# Fitting an antibody to a Veillonella helix-hairpin-helix protein

The binder covers a largely helical surface of its target, together with an adjoining short strand whose backbone is open to hydrogen bonding. The target is a helix-hairpin-helix domain-containing protein from Veillonella, possibly just one domain of it, and the binder is an antibody Fv. However plausible they look, all structures and binding effects here are computed, not measured.

Target sequence: GKRNLESVLDHIDGIGPKRRKALWAHFNSLEAIKQASIDELAKVDSMNYKTAETLYNFFRMSKVVKQDVLQGNKM

Starting antibody: VH: EVQLVESGGGLVQPGGSLRLSCAASGFTFSNYIMHWVRQAPGKGLEWVASILTKDGETSYADSVKGRFTISADTSKNTAYLQMNSLRAEDTAVYYCARDPLKLTGRLLILTNSDYWGQGTLVTVSS VL: DIQMTQSPSSLSASVGDRVTITCRASQSIGTLLAWYQQKPGKAPKLLIYSATTLQSGVPSRFSGSRSGTDFTLTISSLQPEDFATYYCQQIDFVPPTWTFGQGTKVEIK

Co-folded model of the target and the binder:
Amino acid sequence: GKRNLESVLDHIDGIGPKRRKALWAHFNSLEAIKQASIDELAKVDSMNYKTAETLYNFFRMSKVVKQDVLQGNKM
Amino acid sequence: EVQLVESGGGLVQPGGSLRLSCAASGFTFSNYIMHWVRQAPGKGLEWVASILTKDGETSYADSVKGRFTISADTSKNTAYLQMNSLRAEDTAVYYCARDPLKLTGRLLILTNSDYWGQGTLVTVSS
Amino acid sequence: DIQMTQSPSSLSASVGDRVTITCRASQSIGTLLAWYQQKPGKAPKLLIYSATTLQSGVPSRFSGSRSGTDFTLTISSLQPEDFATYYCQQIDFVPPTWTFGQGTKVEIK
Repeated sequence: GKRNLESVLDHIDGIGPKRRKALWAHFNSLEAIKQASIDELAKVDSMNYKTAETLYNFFRMSKVVKQDVLQGNKM
Repeated sequence: EVQLVESGGGLVQPGGSLRLSCAASGFTFSNYIMHWVRQAPGKGLEWVASILTKDGETSYADSVKGRFTISADTSKNTAYLQMNSLRAEDTAVYYCARDPLKLTGRLLILTNSDYWGQGTLVTVSS
Repeated sequence: DIQMTQSPSSLSASVGDRVTITCRASQSIGTLLAWYQQKPGKAPKLLIYSATTLQSGVPSRFSGSRSGTDFTLTISSLQPEDFATYYCQQIDFVPPTWTFGQGTKVEIK
């Protein structure tokens, strides 16, 4: 199904509306953003290396789950 | 108590097949990624395959693609590794390991392999 | 693909020594790195995840640090039970891969 990148990015500290627009302007798709290197993300307007690293880590170690639930155990 | 118990290892000729099992207990199996990681005698660790038990998503190392299949049966709390077309270089101790998943809102966050089984030895030799 | 180069391959040390082990990624991987300890005949045990976070139950003499693509595991005062082989591991969901370093064997001097 179709997923809105803006909904996904709302979960990331430091990625506000300005940075979301800049990311869209640079990459044009969620898939391109997910596969970008930290260096590529850092080149986007209003991004810095720390924010780029946060975004990189988010996509490389997380998965957005659908409404039909994955059960998360809190350890 | 968390337990992961591998079984199914043994001696097999090149070109043969084996099926490994990883029986899990003491935790909610469906909330983990399960891995197979192997270690050839005297060598380092090599990731083989992974499965996200909840949705069945699988991943494989290039060295085993097309020959090995990882699966999971959540009703039995067991992960499997079907190994076909075995080669001498597949000789190793095979460990299963679990990675807990943390759910935060709609995000499933991978952590790290916090528990490993004891391993089962697979020897591929003529 | 990302390669993890671990160094040294082995080292000799005495109880009480400060030990450092380095893992270098071939490109920036953020903080997506873990450290494991493995004793002979045993499965690996997780020590550090997210480059710097100590796993529950692991002694505080273990620590992880990062400078760019260089990751370091430090044992501040080596204990007899710390003689083992240590591995770094890179984690990635895009595409899903897990890459181990070659290992560092820590031996008694």

Numbering is sequential along each chain and follows no antibody scheme. Initially, the light chain lies over target Asn57, Arg60 and Met61. The heavy-chain CDR-H3 loop pairs with the backbone of target Met61, Lys63 and Val65, while CDR-H2 forms salt bridges with Lys63. Each mutant is compared with the parent, the best design so far.

## 1. Heavy-chain Leu52 and Leu107

The heavy chain receives alanine in place of Leu52, which grazes target Lys63, and isoleucine in place of Leu107, which rests against target His11, Phe58 and Val64.

Predicted binding is reduced, and the parent stays. The mutant cannot be placed reliably, so its contacts are unknown. Isoleucine branches closer to the backbone and may fit the patch less well, although shortening Leu52 could also matter.

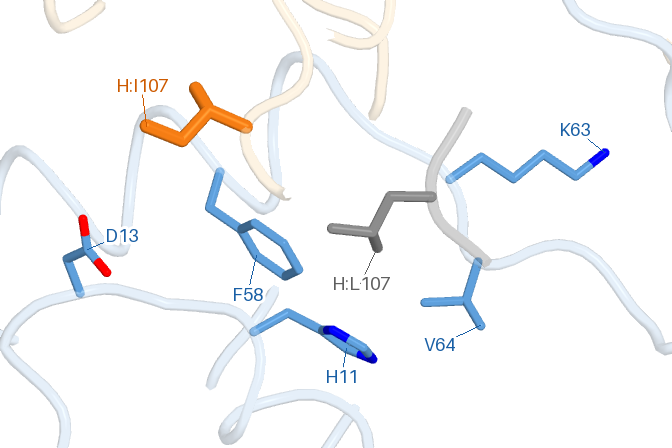
Heavy-chain isoleucine (orange) in place of Leu107 (gray), overlaid on the parent's pose, with target His11, Phe58 and Val64 in blue. Each close-up shows one of several predicted models, with close polar atoms joined by dashes; only those that persist from model to model count as bonds in the text.

## 2. Heavy-chain Tyr32 and light-chain Gly30

Glycine goes in place of heavy-chain Tyr32, which has no stable target contact, and leucine in place of light-chain Gly30, which skims target Ile38, Glu53, Tyr56 and Asn57.

This mutant comes out behind in the prediction and is dropped. No dependable binding geometry emerges. Leucine might crowd the target, or the new glycine might loosen CDR-H1.

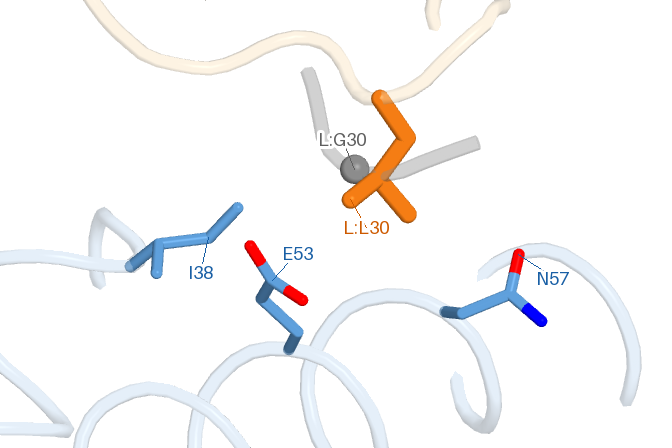
Leucine in place of light-chain Gly30, with target Ile38, Glu53 and Asn57.

## 3. Heavy-chain Lys54 and light-chain Leu32

Here valine stands in place of heavy-chain Lys54, which brushes target Val69, and isoleucine in place of light-chain Leu32, which lies against target Tyr56, Asn57, Arg60 and Met61.

Predicted affinity increases, and this mutant becomes the parent. The Val54 backbone hydrogen-bonds to target Asn73, while Ile32 confines its packing to Met61. Light-chain Val94 gains target Phe59, but several other contacts disappear, so the contacts do not readily explain the gain.

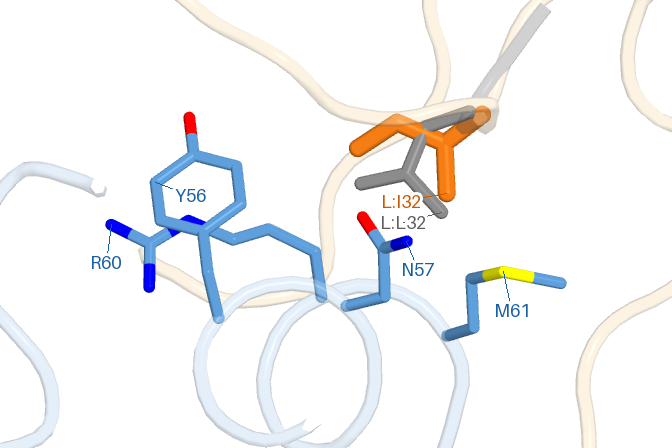
Isoleucine in place of light-chain Leu32, with target Tyr56, Asn57, Arg60 and Met61.

## 4. Heavy-chain Gly105 and light-chain Ile29

The replacements are phenylalanine in place of heavy-chain Gly105 and leucine in place of light-chain Ile29. Both old residues make only glancing contact, the glycine with target Leu70 and the isoleucine with target Tyr56 and Asn57.

The modelled interface deteriorates, so neither is kept. Phe105 reaches target His11 and Leu29 remains peripheral, while light-chain Val94 loses target Phe59. Other contacts appear, but perhaps at the cost of loop strain.

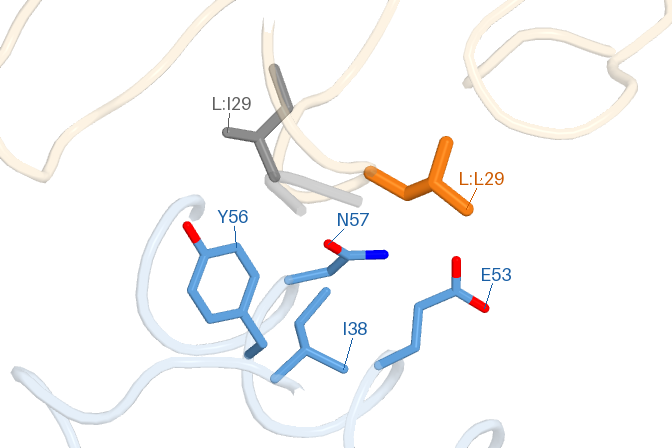
Leucine in place of light-chain Ile29, with target Ile38, Glu53, Tyr56 and Asn57.

## 5. Light-chain Asp92 and Phe93

CDR-L3 takes isoleucine in place of Asp92 and arginine in place of Phe93. Both old residues lean on target Arg60; Phe93 also pairs with its backbone and touches target Ser62 and Lys63.

Predicted binding is sharply reduced, and the parent stands. Without a trustworthy pose, the cause is an inference: removing a negative charge and adding a positive one probably clashes with the positive charges of Arg60 and Lys63.

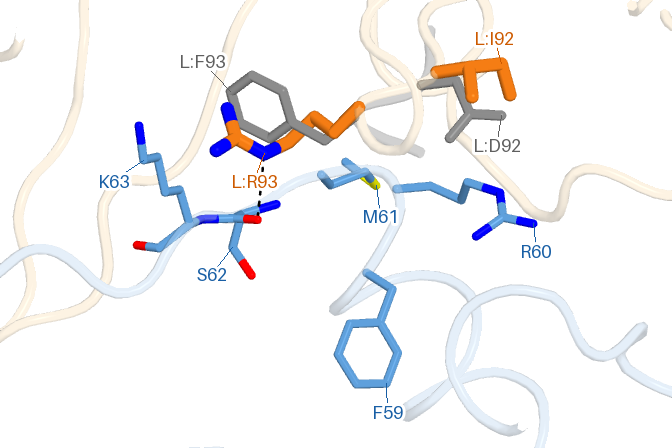
Light-chain isoleucine in place of Asp92 and arginine in place of Phe93, with target Phe59 through Lys63.

## 6. Light-chain Ile32 and Ser50

This light chain has tryptophan in place of Ile32, which touches target Met61, and asparagine in place of Ser50, which has no lasting target contact.

Predicted affinity decreases, and both are discarded. Trp32 still meets Met61, Asn50 remains unengaged, and heavy-chain Leu52 gains target Lys63. The contacts show no clear cause, though tryptophan may be too bulky here.

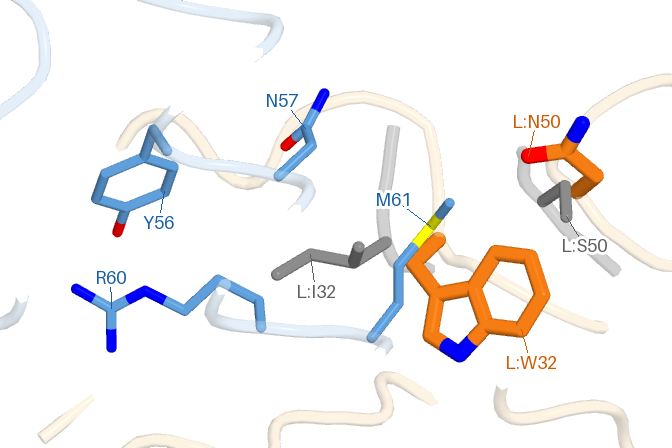
Light-chain tryptophan in place of Ile32 and asparagine in place of Ser50, with target Asn57, Arg60 and Met61.

## 7. Heavy-chain Leu108 and light-chain Ser50

Glutamine goes in place of both heavy-chain Leu108 and the unengaged light-chain Ser50. Leu108 lies against target Lys63 and pairs with its backbone.

The mutant comes out far behind in the prediction and is set aside. Its placement is uncertain. Glutamine can make the same backbone bond, so losing leucine's nonpolar surface is a plausible cause, though position 50 may contribute.

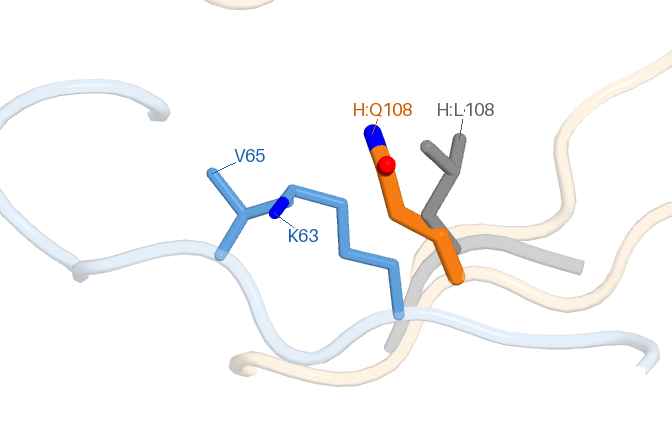
Glutamine in place of heavy-chain Leu108, with target Lys63 and Val65.

## 8. Light-chain Ser28 and Ile91

The light chain gets threonine in place of both Ser28, which just reaches target Ile38 and Tyr56, and Ile91, which grazes target Arg60.

Predicted binding is essentially unchanged, and the parent is retained. Thr28 settles against Ile38 and bonds to Tyr56 through its backbone, while Thr91 stays marginal. Both sites seem to tolerate a small polar residue.

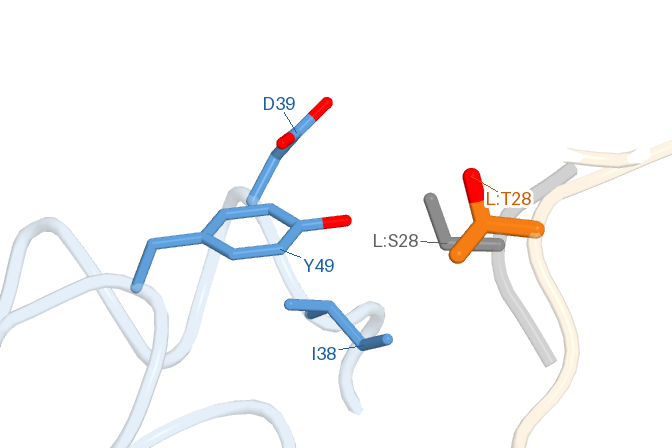
Threonine in place of light-chain Ser28, with target Ile38, Asp39 and Tyr49.

## 9. Heavy-chain Val54 and light-chain Phe93

Leucine appears in place of heavy-chain Val54, whose backbone bonds to target Asn73, and in place of light-chain Phe93, which covers target Arg60, Ser62 and Lys63.

The prediction puts this mutant about level with the parent, which stays. Leu54 meets target Val69. Leu93 preserves the backbone bond to Arg60 and lies over Arg60, Met61 and Ser62, suggesting that the aromatic ring is dispensable.

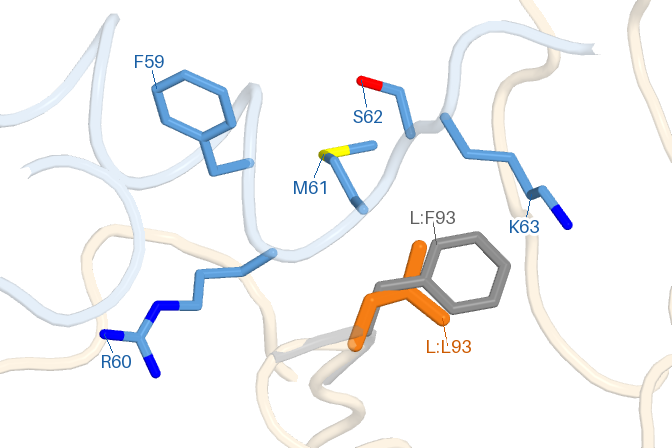
Leucine in place of light-chain Phe93, with target Phe59 through Lys63.

## 10. Heavy-chain Leu108 and light-chain Ser28

Next come tyrosine in place of heavy-chain Leu108, the partner of target Lys63, and glutamate in place of light-chain Ser28, loosely beside target Ile38 and Tyr56.

The modelled interface deteriorates, and the pair is dropped. Tyr108 keeps the backbone bond, touches target Val65 and hydrogen-bonds to Asn73; Glu28 engages target Ile38, Tyr49 and Tyr56. However, heavy-chain Asp55 and Arg106 lose their packing with target Val69 and Val64, respectively. The larger ring may displace its neighbours.

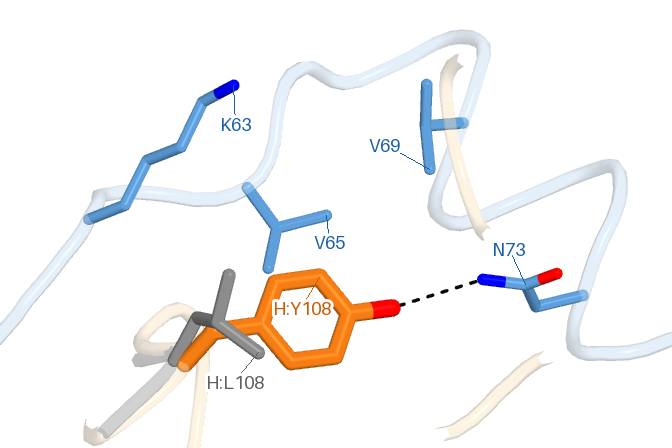
Tyrosine in place of heavy-chain Leu108, with target Lys63, Val65, Val69 and Asn73.

## 11. Light-chain Phe93 and Val94

CDR-L3 now carries isoleucine in place of Phe93, which covers target Arg60, Ser62 and Lys63, and asparagine in place of Val94, which rests on target Phe59 and Arg60.

Predicted binding is improved, making this the new parent. Ile93 retains phenylalanine's contacts and adds target Met61. Asn94 touches target Lys34 and hydrogen-bonds to the backbone of Phe59 and Ser62. Its amide probably satisfies polar groups that valine's side chain cannot, but neither replacement is tested alone.

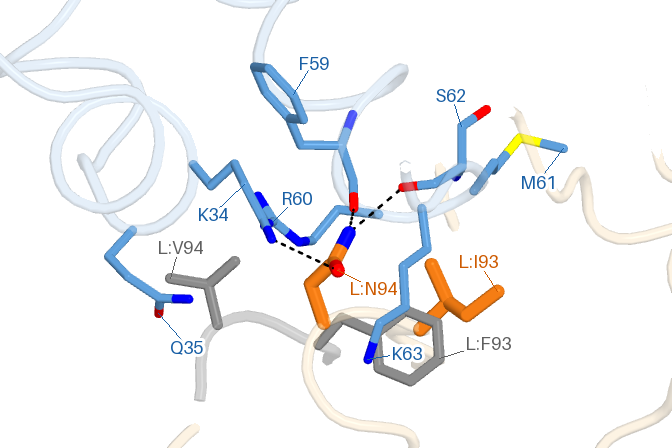
Light-chain isoleucine in place of Phe93 and asparagine in place of Val94, with target Lys34, Gln35 and Phe59 through Lys63.

## 12. Heavy-chain Val54 and Arg106

The heavy chain takes leucine in place of Val54, which skims target Val65, Val69 and Asn73, and glycine in place of Arg106. That arginine lies against target Val64 and Leu70 and bonds to the Val65 backbone through both its backbone and its side chain.

Predicted affinity decreases, leaving the parent in place. Leu54 sits more closely against the same neighbours, but Gly106 keeps only the backbone pairing. Since Leu54 was tolerated in mutant 9, the missing arginine side chain is the likelier cause.

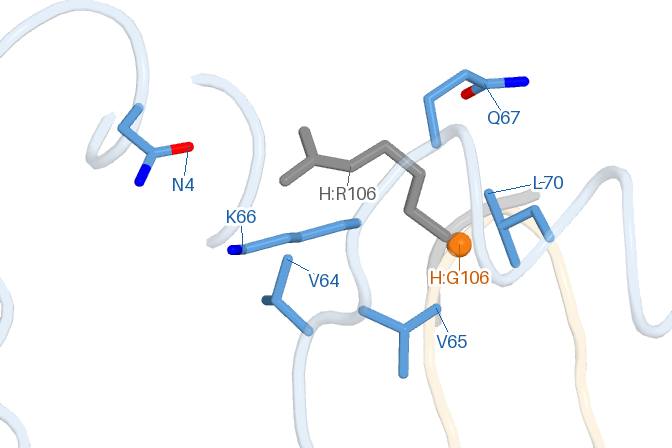
Glycine in place of heavy-chain Arg106, with target Val64, Val65 and Leu70.

## 13. Heavy-chain Asn31 and light-chain Ile93

Arginine goes in place of heavy-chain Asn31, which lacks a consistent target contact, and aspartate in place of light-chain Ile93, which spans target Arg60 through Lys63.

In the prediction, this mutant falls far behind and is not kept. No reliable complex emerges. Despite the nearby positive charges, burying aspartate probably costs hydration and sacrifices nonpolar packing. Both charged residues tried at position 93 accompany large losses, though each comes with another replacement.

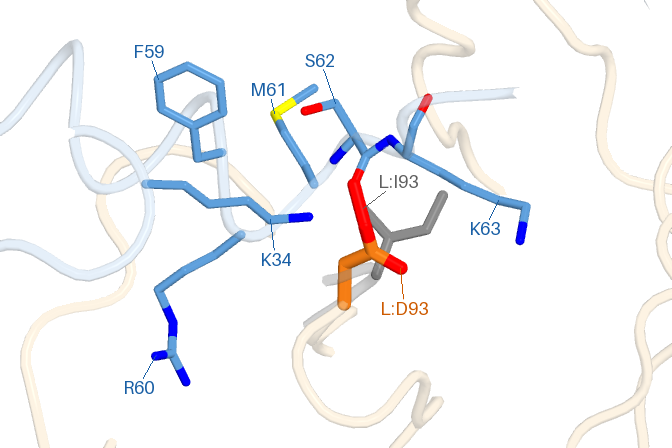
Aspartate in place of light-chain Ile93, with target Lys34 and Phe59 through Lys63.

## 14. Heavy-chain Glu57 and light-chain Thr31

This mutant has tyrosine in place of heavy-chain Glu57, which forms a salt bridge with target Lys63, and histidine in place of light-chain Thr31, which hydrogen-bonds to target Asn57.

Predicted affinity decreases steeply, and the parent remains. The new contacts cannot be resolved. Tyrosine lacks the charge for a salt bridge, and histidine may not fit where threonine did; either could account for the loss.

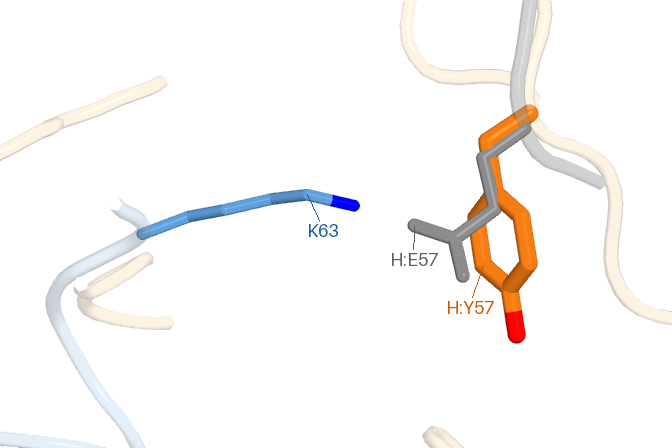
Tyrosine in place of heavy-chain Glu57, overlaid on the parent's pose, with target Lys63.

## 15. Heavy-chain Ile109 and light-chain Ile91

Glutamine stands in place of heavy-chain Ile109, which brushes target Met61 and Ser62, and tryptophan in place of light-chain Ile91, which grazes target Arg60.

The modelled interface improves, and both replacements are kept. Gln109 remains peripheral. Trp91 hydrogen-bonds to the Arg60 backbone and presses against Met61, which light-chain Tyr49 now also touches. The indole offers a broad surface and a hydrogen-bond donor, making it the likelier contributor, although its effect is not isolated.

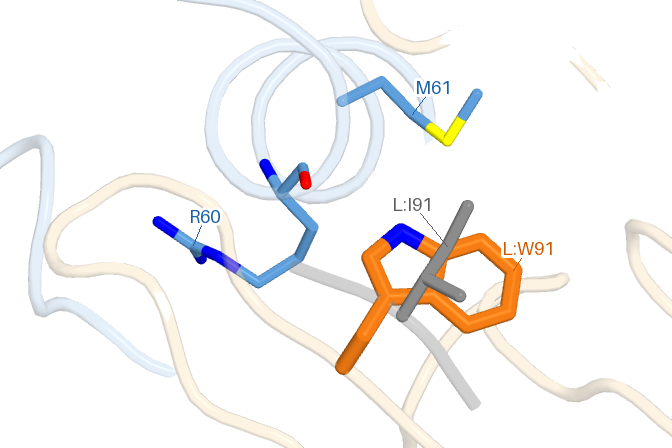
Tryptophan in place of light-chain Ile91, with target Arg60 and Met61.

## What the target wants

Mutant 15 is the best design overall, far ahead of the start in the prediction. It carries heavy-chain Val54 and Gln109 with light-chain Ile32, Trp91, Ile93 and Asn94.

Final antibody: VH: EVQLVESGGGLVQPGGSLRLSCAASGFTFSNYIMHWVRQAPGKGLEWVASILTVDGETSYADSVKGRFTISADTSKNTAYLQMNSLRAEDTAVYYCARDPLKLTGRLLQLTNSDYWGQGTLVTVSS VL: DIQMTQSPSSLSASVGDRVTITCRASQSIGTILAWYQQKPGKAPKLLIYSATTLQSGVPSRFSGSRSGTDFTLTISSLQPEDFATYYCQQWDINPPTWTFGQGTKVEIK

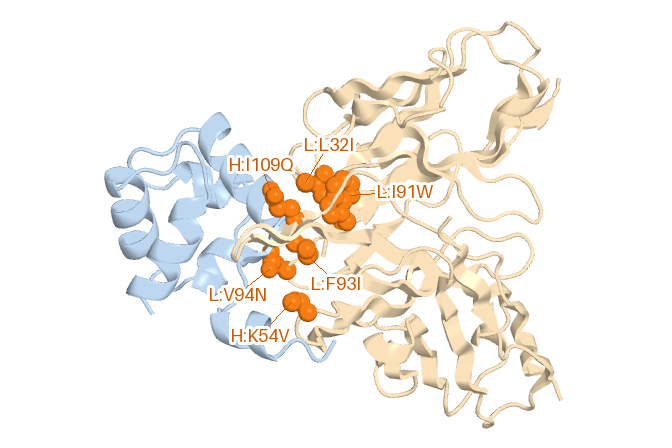
The final complex, with the target pale blue, the binder pale orange and the side chains that differ from the start as orange spheres.

The predictions favor a binder that hydrogen-bonds along the target backbone from Phe59 to Val65 and surrounds target Met61 with nonpolar surface. In the light chain, they favor medium aliphatic residues at 32 and 93, tryptophan at 91 and an amide at 94, while retaining Asp92 beside target Arg60 and Thr31 beside target Asn57. In the heavy chain, they favor keeping arginine at 106, leucines at 107 and 108, and acidic residues at 55 and 57 facing target Lys63.

Because replacements come in pairs, the warnings are provisional. The predictions disfavor charge at light-chain 93, added bulk at light-chain 30 and 32, glutamine or tyrosine at heavy-chain 108, and removal of the heavy-chain Arg106 side chain.